User: A tyrosine on a loop of my target, a Trm112 family protein from Planctomycetota, sits against a nanobody. How does the nanobody meet it and the surface around it?

Target: MTHRKTNPLQRVIDLELLQLLCCPVDRSPLHEAGPDLLNAINEAIQKNALYTLSGRPVQKQVHGVLVRRDNSVGYLIHDFIPALIGEEGVDLAPFERVSLS

Starting nanobody: QVQLQESGGGLVQAGGSLRLSCAVSGITDSNYNAYWYRQAPGKQRELVAIITKSGTTRYADSAKGRFTISRDNTKNTVYLQMDNLKPEDTAVYYCNARRGYDSYWGQGTQVTVSS

Backbone model:
């Protein structure tokens, strides 16, 4: 029943819903991160090395990341709820060597 | 326009010390959190140290006990004192400042630690 959540190609956000979401700062479209970026983000969280733009530490593993079109900012998804608040974004520059798809 | 300029990198023998500086212009009220990252060839950029606008510091495990982040708000400059350097510390070191929704990066300074 739940094995779909462990498939690296599974999306956390329905594609129809995703089309309605945008960056809370510049209103750019968002796409959901692929498995490589999601894994890199969760590894950074595990190492206590991920902070939001406001400087708040990210302490919980995430189920997904919504990436802004310019690939510079990501918004975290906890329990199928994306945190679409500007200060809660994370800077993706440290992950530039990771596939964003 | 916000600009960050790193300096203080160079070649140093293992066991030695370097002090990196990050001059911040375009943010005059010191209302930003500052970060040092580093990137070794072929690797991801990794967090080294953090100092918040209120002065709270945090360190990656690789830096604890050897590196000290500090800031001088009168000079609008952020520092990374690196002691007991190891060849594994060889990397380009980047300064990062974050204010509100904005994130600003410097161009980096090379640190090379010879054995």

Advisor: That is target Y51, numbering each chain sequentially rather than by an antibody scheme. Binder Y35, L47, I50 and R58 gather around it, and binder R98 hydrogen-bonds to its backbone. Elsewhere, binder S103 and W105 hydrogen-bond to target D91, binder Y37, R45 and W105 lie against target P94, and binder Y101 rests on target V25, G86 and E87. All structures and binding outcomes here are a model's predictions, not measurements.

User: What does N96Y, in the binder's CDR3, do?

Advisor: It brings a large predicted loss against the starting design, our first reference. Binder N96 only grazes target D91, and with tyrosine the model finds no reliable placement for the nanobody. There may be too little room for a ring.

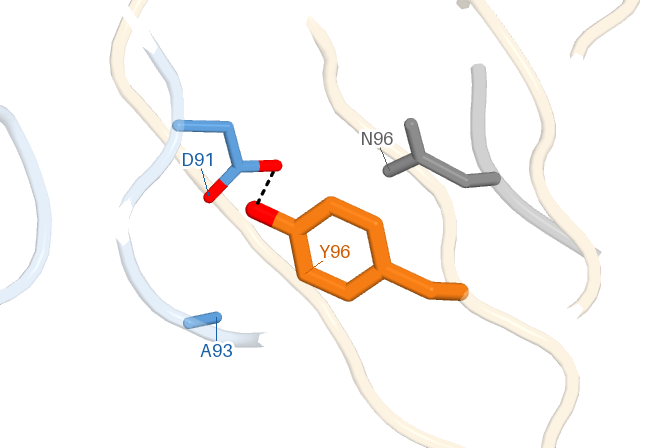
Binder edit N96Y near target D91 and A93, with the old side chain gray, the new one orange and target residues blue. In every panel, a dashed line is a polar contact in that particular model; the text follows the consensus of the predictions, so the two can differ.

User: And I50M, in CDR2?

Advisor: Predicted affinity increases, and this mutant becomes the reference. Both isoleucine and methionine lie against target Y51, so the partner is unchanged. Methionine is longer, unbranched and more flexible, which may let it settle more closely on the ring.

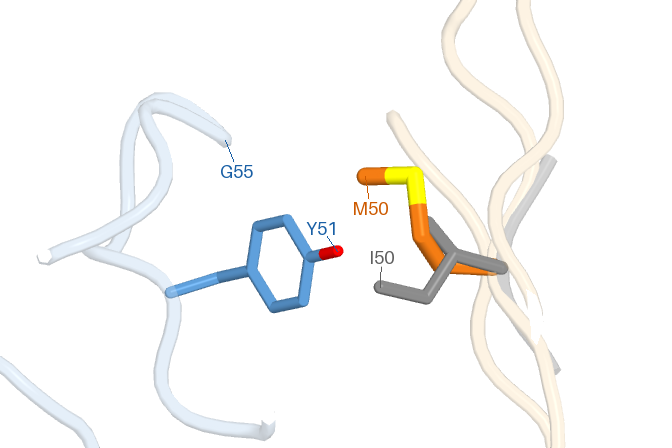
Binder edit I50M with target Y51 and G55.

User: With M50 in place, how does Y101V in CDR3 fare?

Advisor: It scores far below the reference. Binder Y101 covers target V25, G86 and E87, whereas the valine mutant has no dependable bound arrangement. This version of the nanobody seems to rely on something the larger, polar-tipped side chain provides.

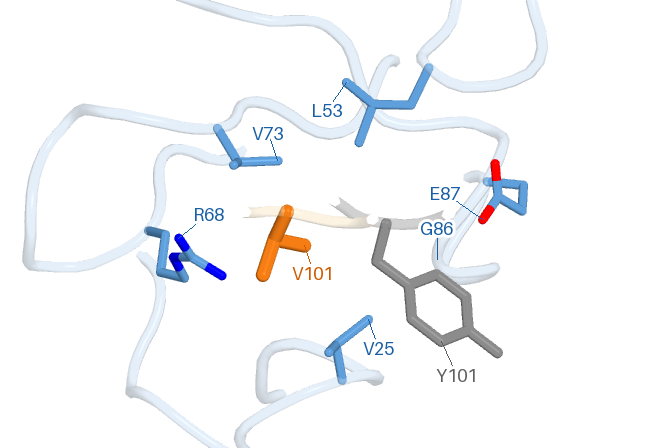
Binder edit Y101V among target residues including V25, G86 and E87.

User: What about Y35H in CDR1 together with Y101N?

Advisor: The pair is much less likely to bind, by the model. It replaces the tyrosines facing target Y51 and the patch around target V25, and no convincing complex emerges. Smaller polar side chains may give up useful packing, but neither edit can be blamed separately.

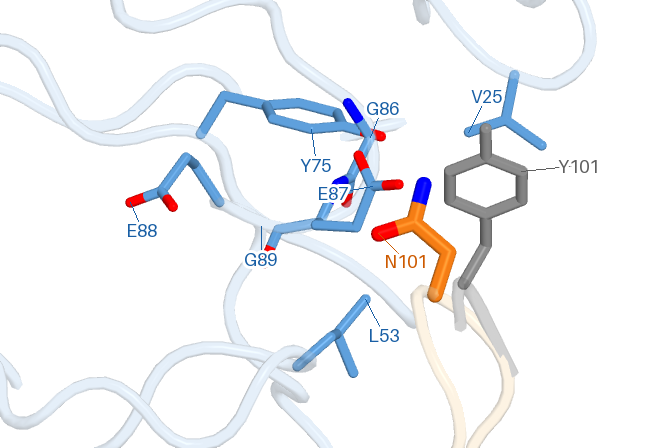
Binder edit Y101N, overlaid on the earlier design's pose, near target V25, G86 and E87.

User: Does K53R, in CDR2, change anything?

Advisor: It ranks far lower. Neither lysine nor arginine at this binder position keeps a steady contact with the target, and both are positively charged. The contacts do not explain the result.

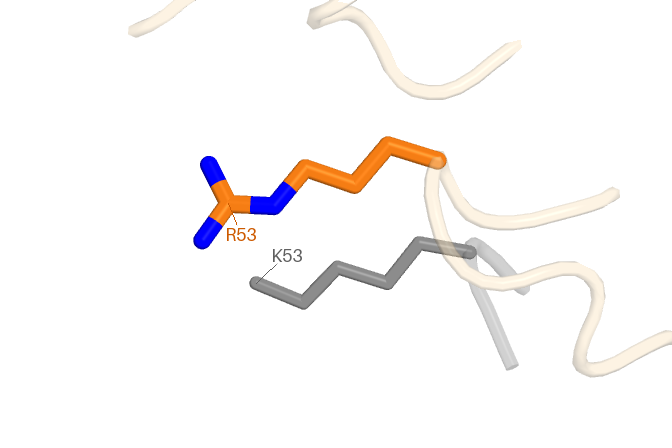
Binder edit K53R, with no target residue close enough to be drawn.

User: What happens with N96L?

Advisor: Predicted affinity decreases sharply. Asparagine's light touch on target D91 gives way to a complex the model cannot settle. Since leucine and tyrosine both fare badly, this position probably suits a small polar side chain, perhaps to support the shape of CDR3.

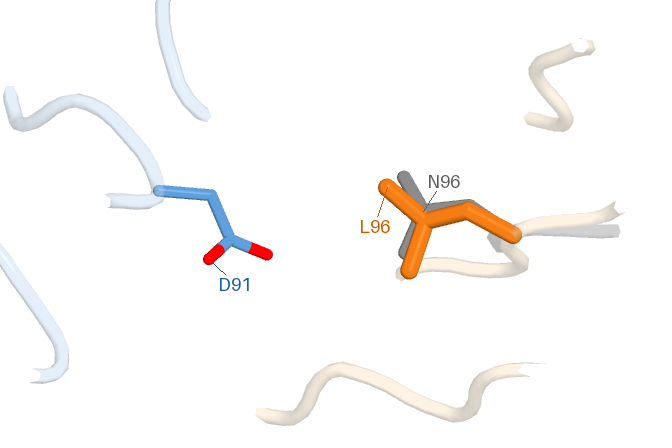
Binder edit N96L beside target D91.

User: How about S103R, further along CDR3?

Advisor: This is a large predicted loss. Binder S103 hydrogen-bonds to target D91, and the arginine mutant cannot be placed with confidence. Arginine can pair with aspartate in principle, but it may be too long for a spot where a short hydroxyl already reaches.

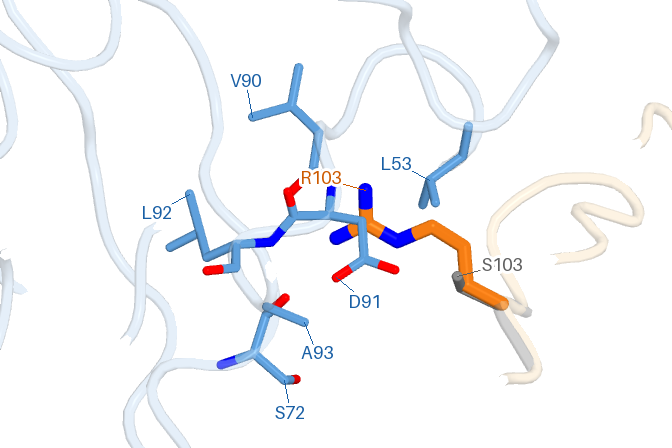
Binder edit S103R, overlaid on the earlier design's pose, near target V90, D91 and L92.

User: And R98F, in the same loop?

Advisor: The mutant scores far below the reference. Binder R98 hydrogen-bonds to the backbone of target Y51 and leans on target L53; with phenylalanine, the docking is uncertain. A ring offers packing surface but no hydrogen-bond donor, which may be what is missing.

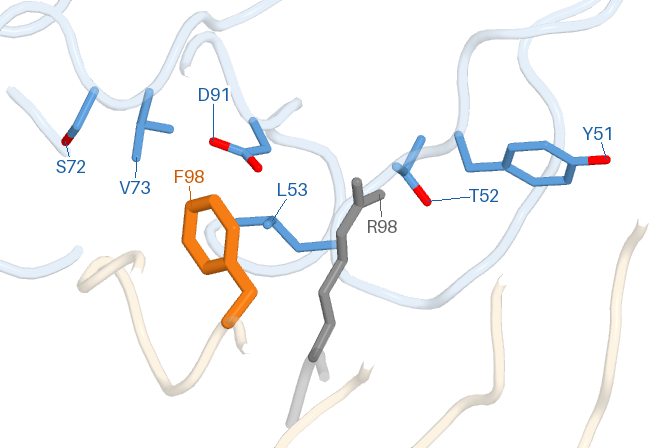
Binder edit R98F near target Y51, T52 and L53.

User: What do Y101M and S103Y do together?

Advisor: They rank much lower, and no trustworthy pose results. The pair removes the ring over target V25, G86 and E87 while putting a bulky one where serine meets target D91. Lost packing, crowding or both could be responsible.

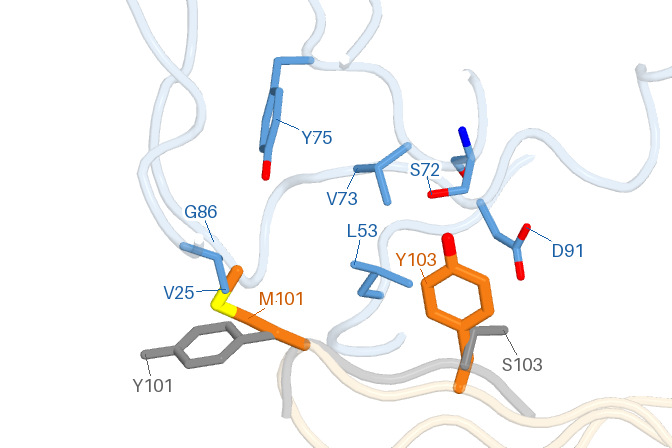
Binder edits Y101M and S103Y, overlaid on the earlier design's pose, near target V25, G86 and D91.

User: How does Y35F do alone?

Advisor: It scores about level with the reference and is not carried forward. Phenylalanine meets target Y51 as tyrosine does, suggesting that the hydroxyl is dispensable. Binder R98 also picks up a hydrogen bond to the backbone of target T52, without an evident benefit.

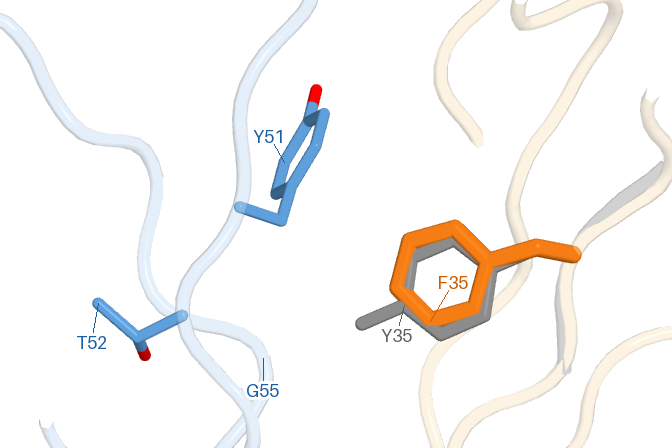
Binder edit Y35F with target Y51, T52 and G55.

User: What about R98A?

Advisor: By the model, binding becomes far less likely. Alanine is too short to replace arginine's bond to the target Y51 backbone or its contact with target L53, and the nanobody has no clear placement. Taken with R98F, this suggests a need for both reach and hydrogen bonding.

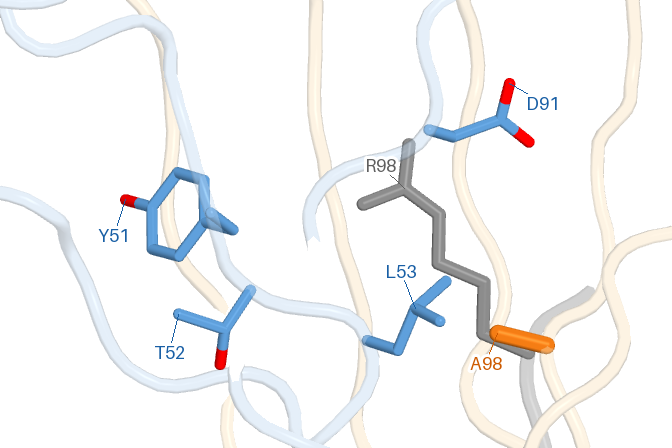
Binder edit R98A with target Y51, T52, L53 and D91.

User: And Y101F?

Advisor: Predicted affinity decreases steeply. The ring that faces target V25, G86 and E87 is retained, yet the model finds no reliable complex. That implicates the tyrosine hydroxyl in this reference, although the contacts show no hydrogen bond to the target that would explain it.

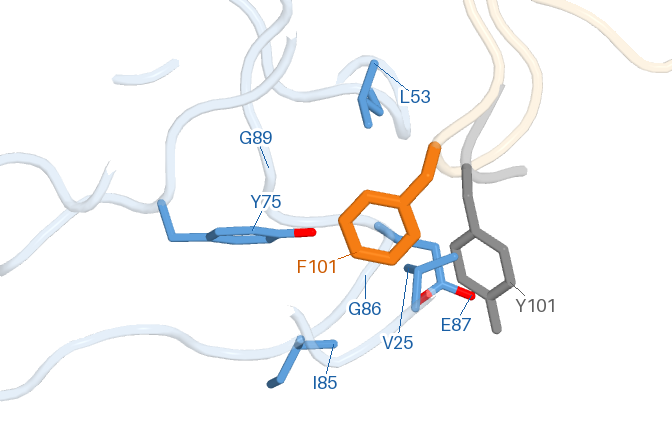
Binder edit Y101F, overlaid on the earlier design's pose, near target V25, G86 and E87.

User: What comes of R58H in CDR2 with D102R in CDR3?

Advisor: A predicted gain, so both join M50 in the reference. Histidine takes over arginine's contact with target Y51, while binder position 102 has no lasting target contact before or after. Histidine may suit the tyrosine ring, or the charge reversal at 102 may favor a site bearing target E87 and D91. The two effects cannot be separated.

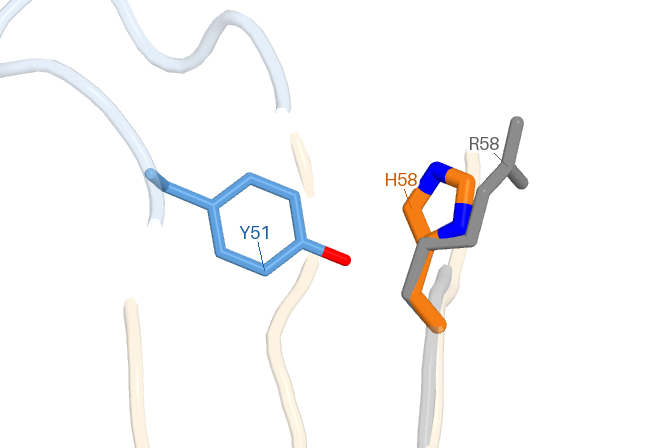
Binder edit R58H beside target Y51.

User: How does Y35F fare on this reference?

Advisor: Here it ranks higher, and F35 is kept. Either ring lies against target Y51, so the contacts do not show why a previously neutral edit now helps. With binder H58 against the same tyrosine, a less polar neighbor may fit better.

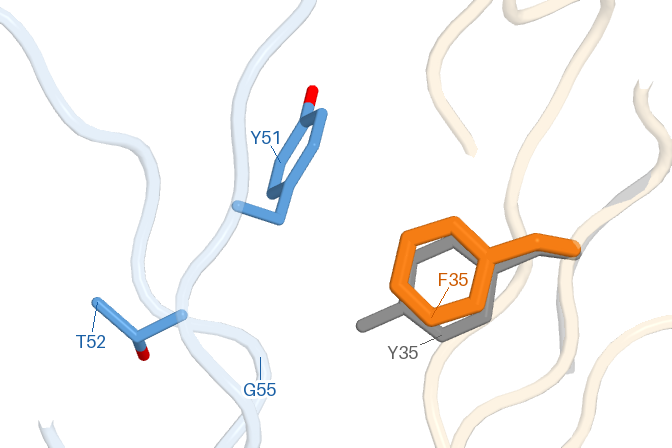
Binder edit Y35F near target Y51, T52 and G55.

User: And Y101V, with those edits in place?

Advisor: Predicted affinity is essentially unchanged, and the reference keeps Y101. Valine now touches target V25, G86 and E87, as tyrosine does. Given the large predicted loss from this edit earlier, binder F35, H58 and R102 may collectively make the interface less dependent on the tyrosine.

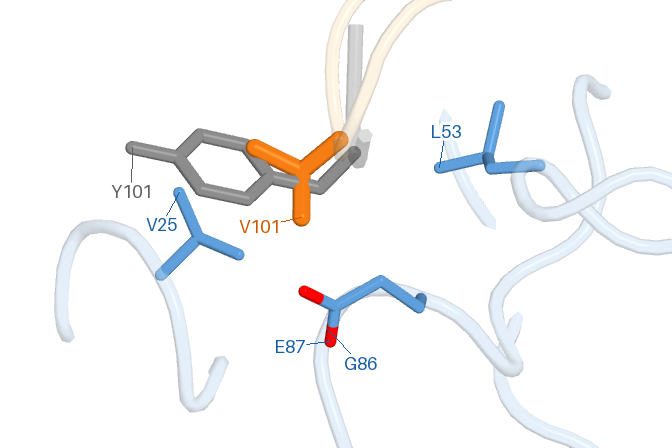
Binder edit Y101V with target V25, L53, G86 and E87.

User: What does M50L do?

Advisor: It scores below the reference. Leucine still reaches target Y51, but binder S103 loses its packing against target D91, hinting at a small shift across the interface. Both leucine and isoleucine are branched and both trail methionine, so an unbranched chain may follow the ring better.

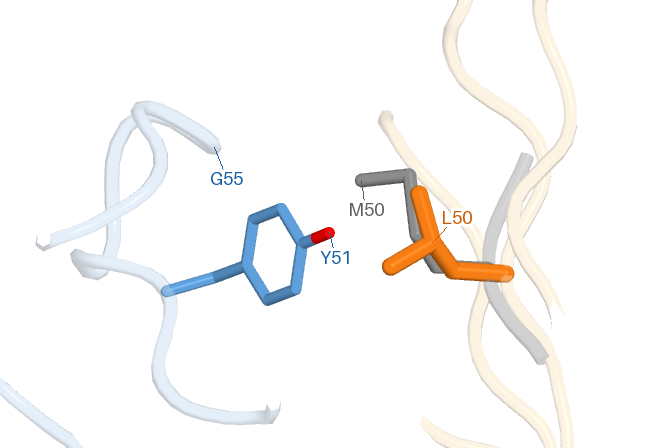
Binder edit M50L with target Y51 and G55.

User: What about R98K with S103N?

Advisor: Together they give a large predicted loss. In the reference, binder R98 bonds to the backbone of target Y51 and T52 and lies along target L53, while binder S103 bonds to and nestles against target D91. The mutant has no convincing pose. Lysine lacks arginine's forked set of donors and asparagine is bulkier than serine, so either might upset the geometry.

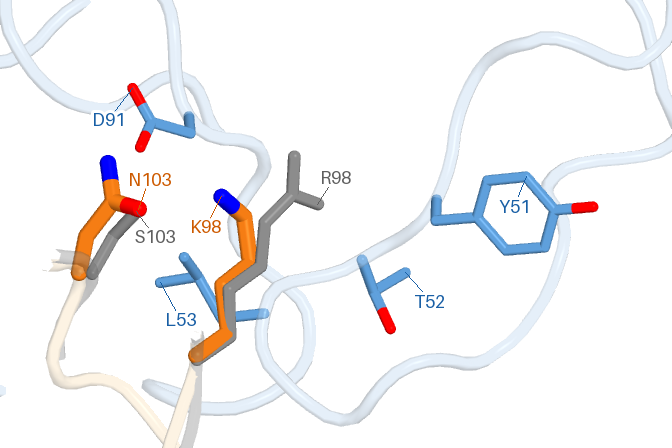
Binder edits R98K and S103N, overlaid on the earlier design's pose, with target Y51, T52, L53 and D91.

User: Which design ranks highest overall?

Advisor: The one carrying Y35F, I50M, R58H and D102R. It scores far above the starting nanobody, and its interface is confidently predicted.

Final nanobody: QVQLQESGGGLVQAGGSLRLSCAVSGITDSNYNAFWYRQAPGKQRELVAMITKSGTTHYADSAKGRFTISRDNTKNTVYLQMDNLKPEDTAVYYCNARRGYRSYWGQGTQVTVSS

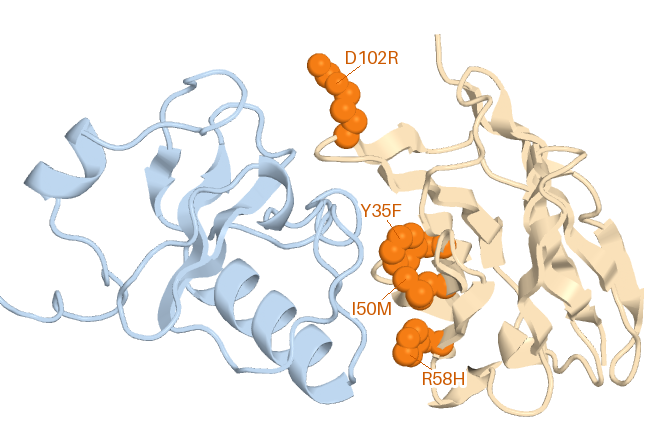
The whole final complex, with the target pale blue, the binder pale orange and side chains that differ from the start as orange spheres.

User: So what does this target want from a binder?

Advisor: The predictions favor a close, largely nonpolar surround for target Y51: phenylalanine at binder position 35 and flexible methionine at 50, alongside binder L47 and H58. The support for H58 comes only in combination with binder R102.

In CDR3, they favor arginine at 98 to reach the backbone of target Y51 and T52, small polar serine at 103 for target D91, and asparagine at 96. Tyrosine is the safest choice at binder 101, with valine tolerated only in the final background.

Other contacts persist but are untested by edits. Binder N33 bonds to the backbone of target S54, binder Y37, R45 and W105 cover target P94, binder R45 forms a salt bridge with target E96, and binder W105 bonds to target D91.

In the binder, the predictions argue against bulky side chains at 96 or 103, branched ones at 50, replacing R98, and the unexplained K53R. They also favor rechecking positions 35 and 101 whenever other residues change, since the preferences there depend on the rest of the nanobody.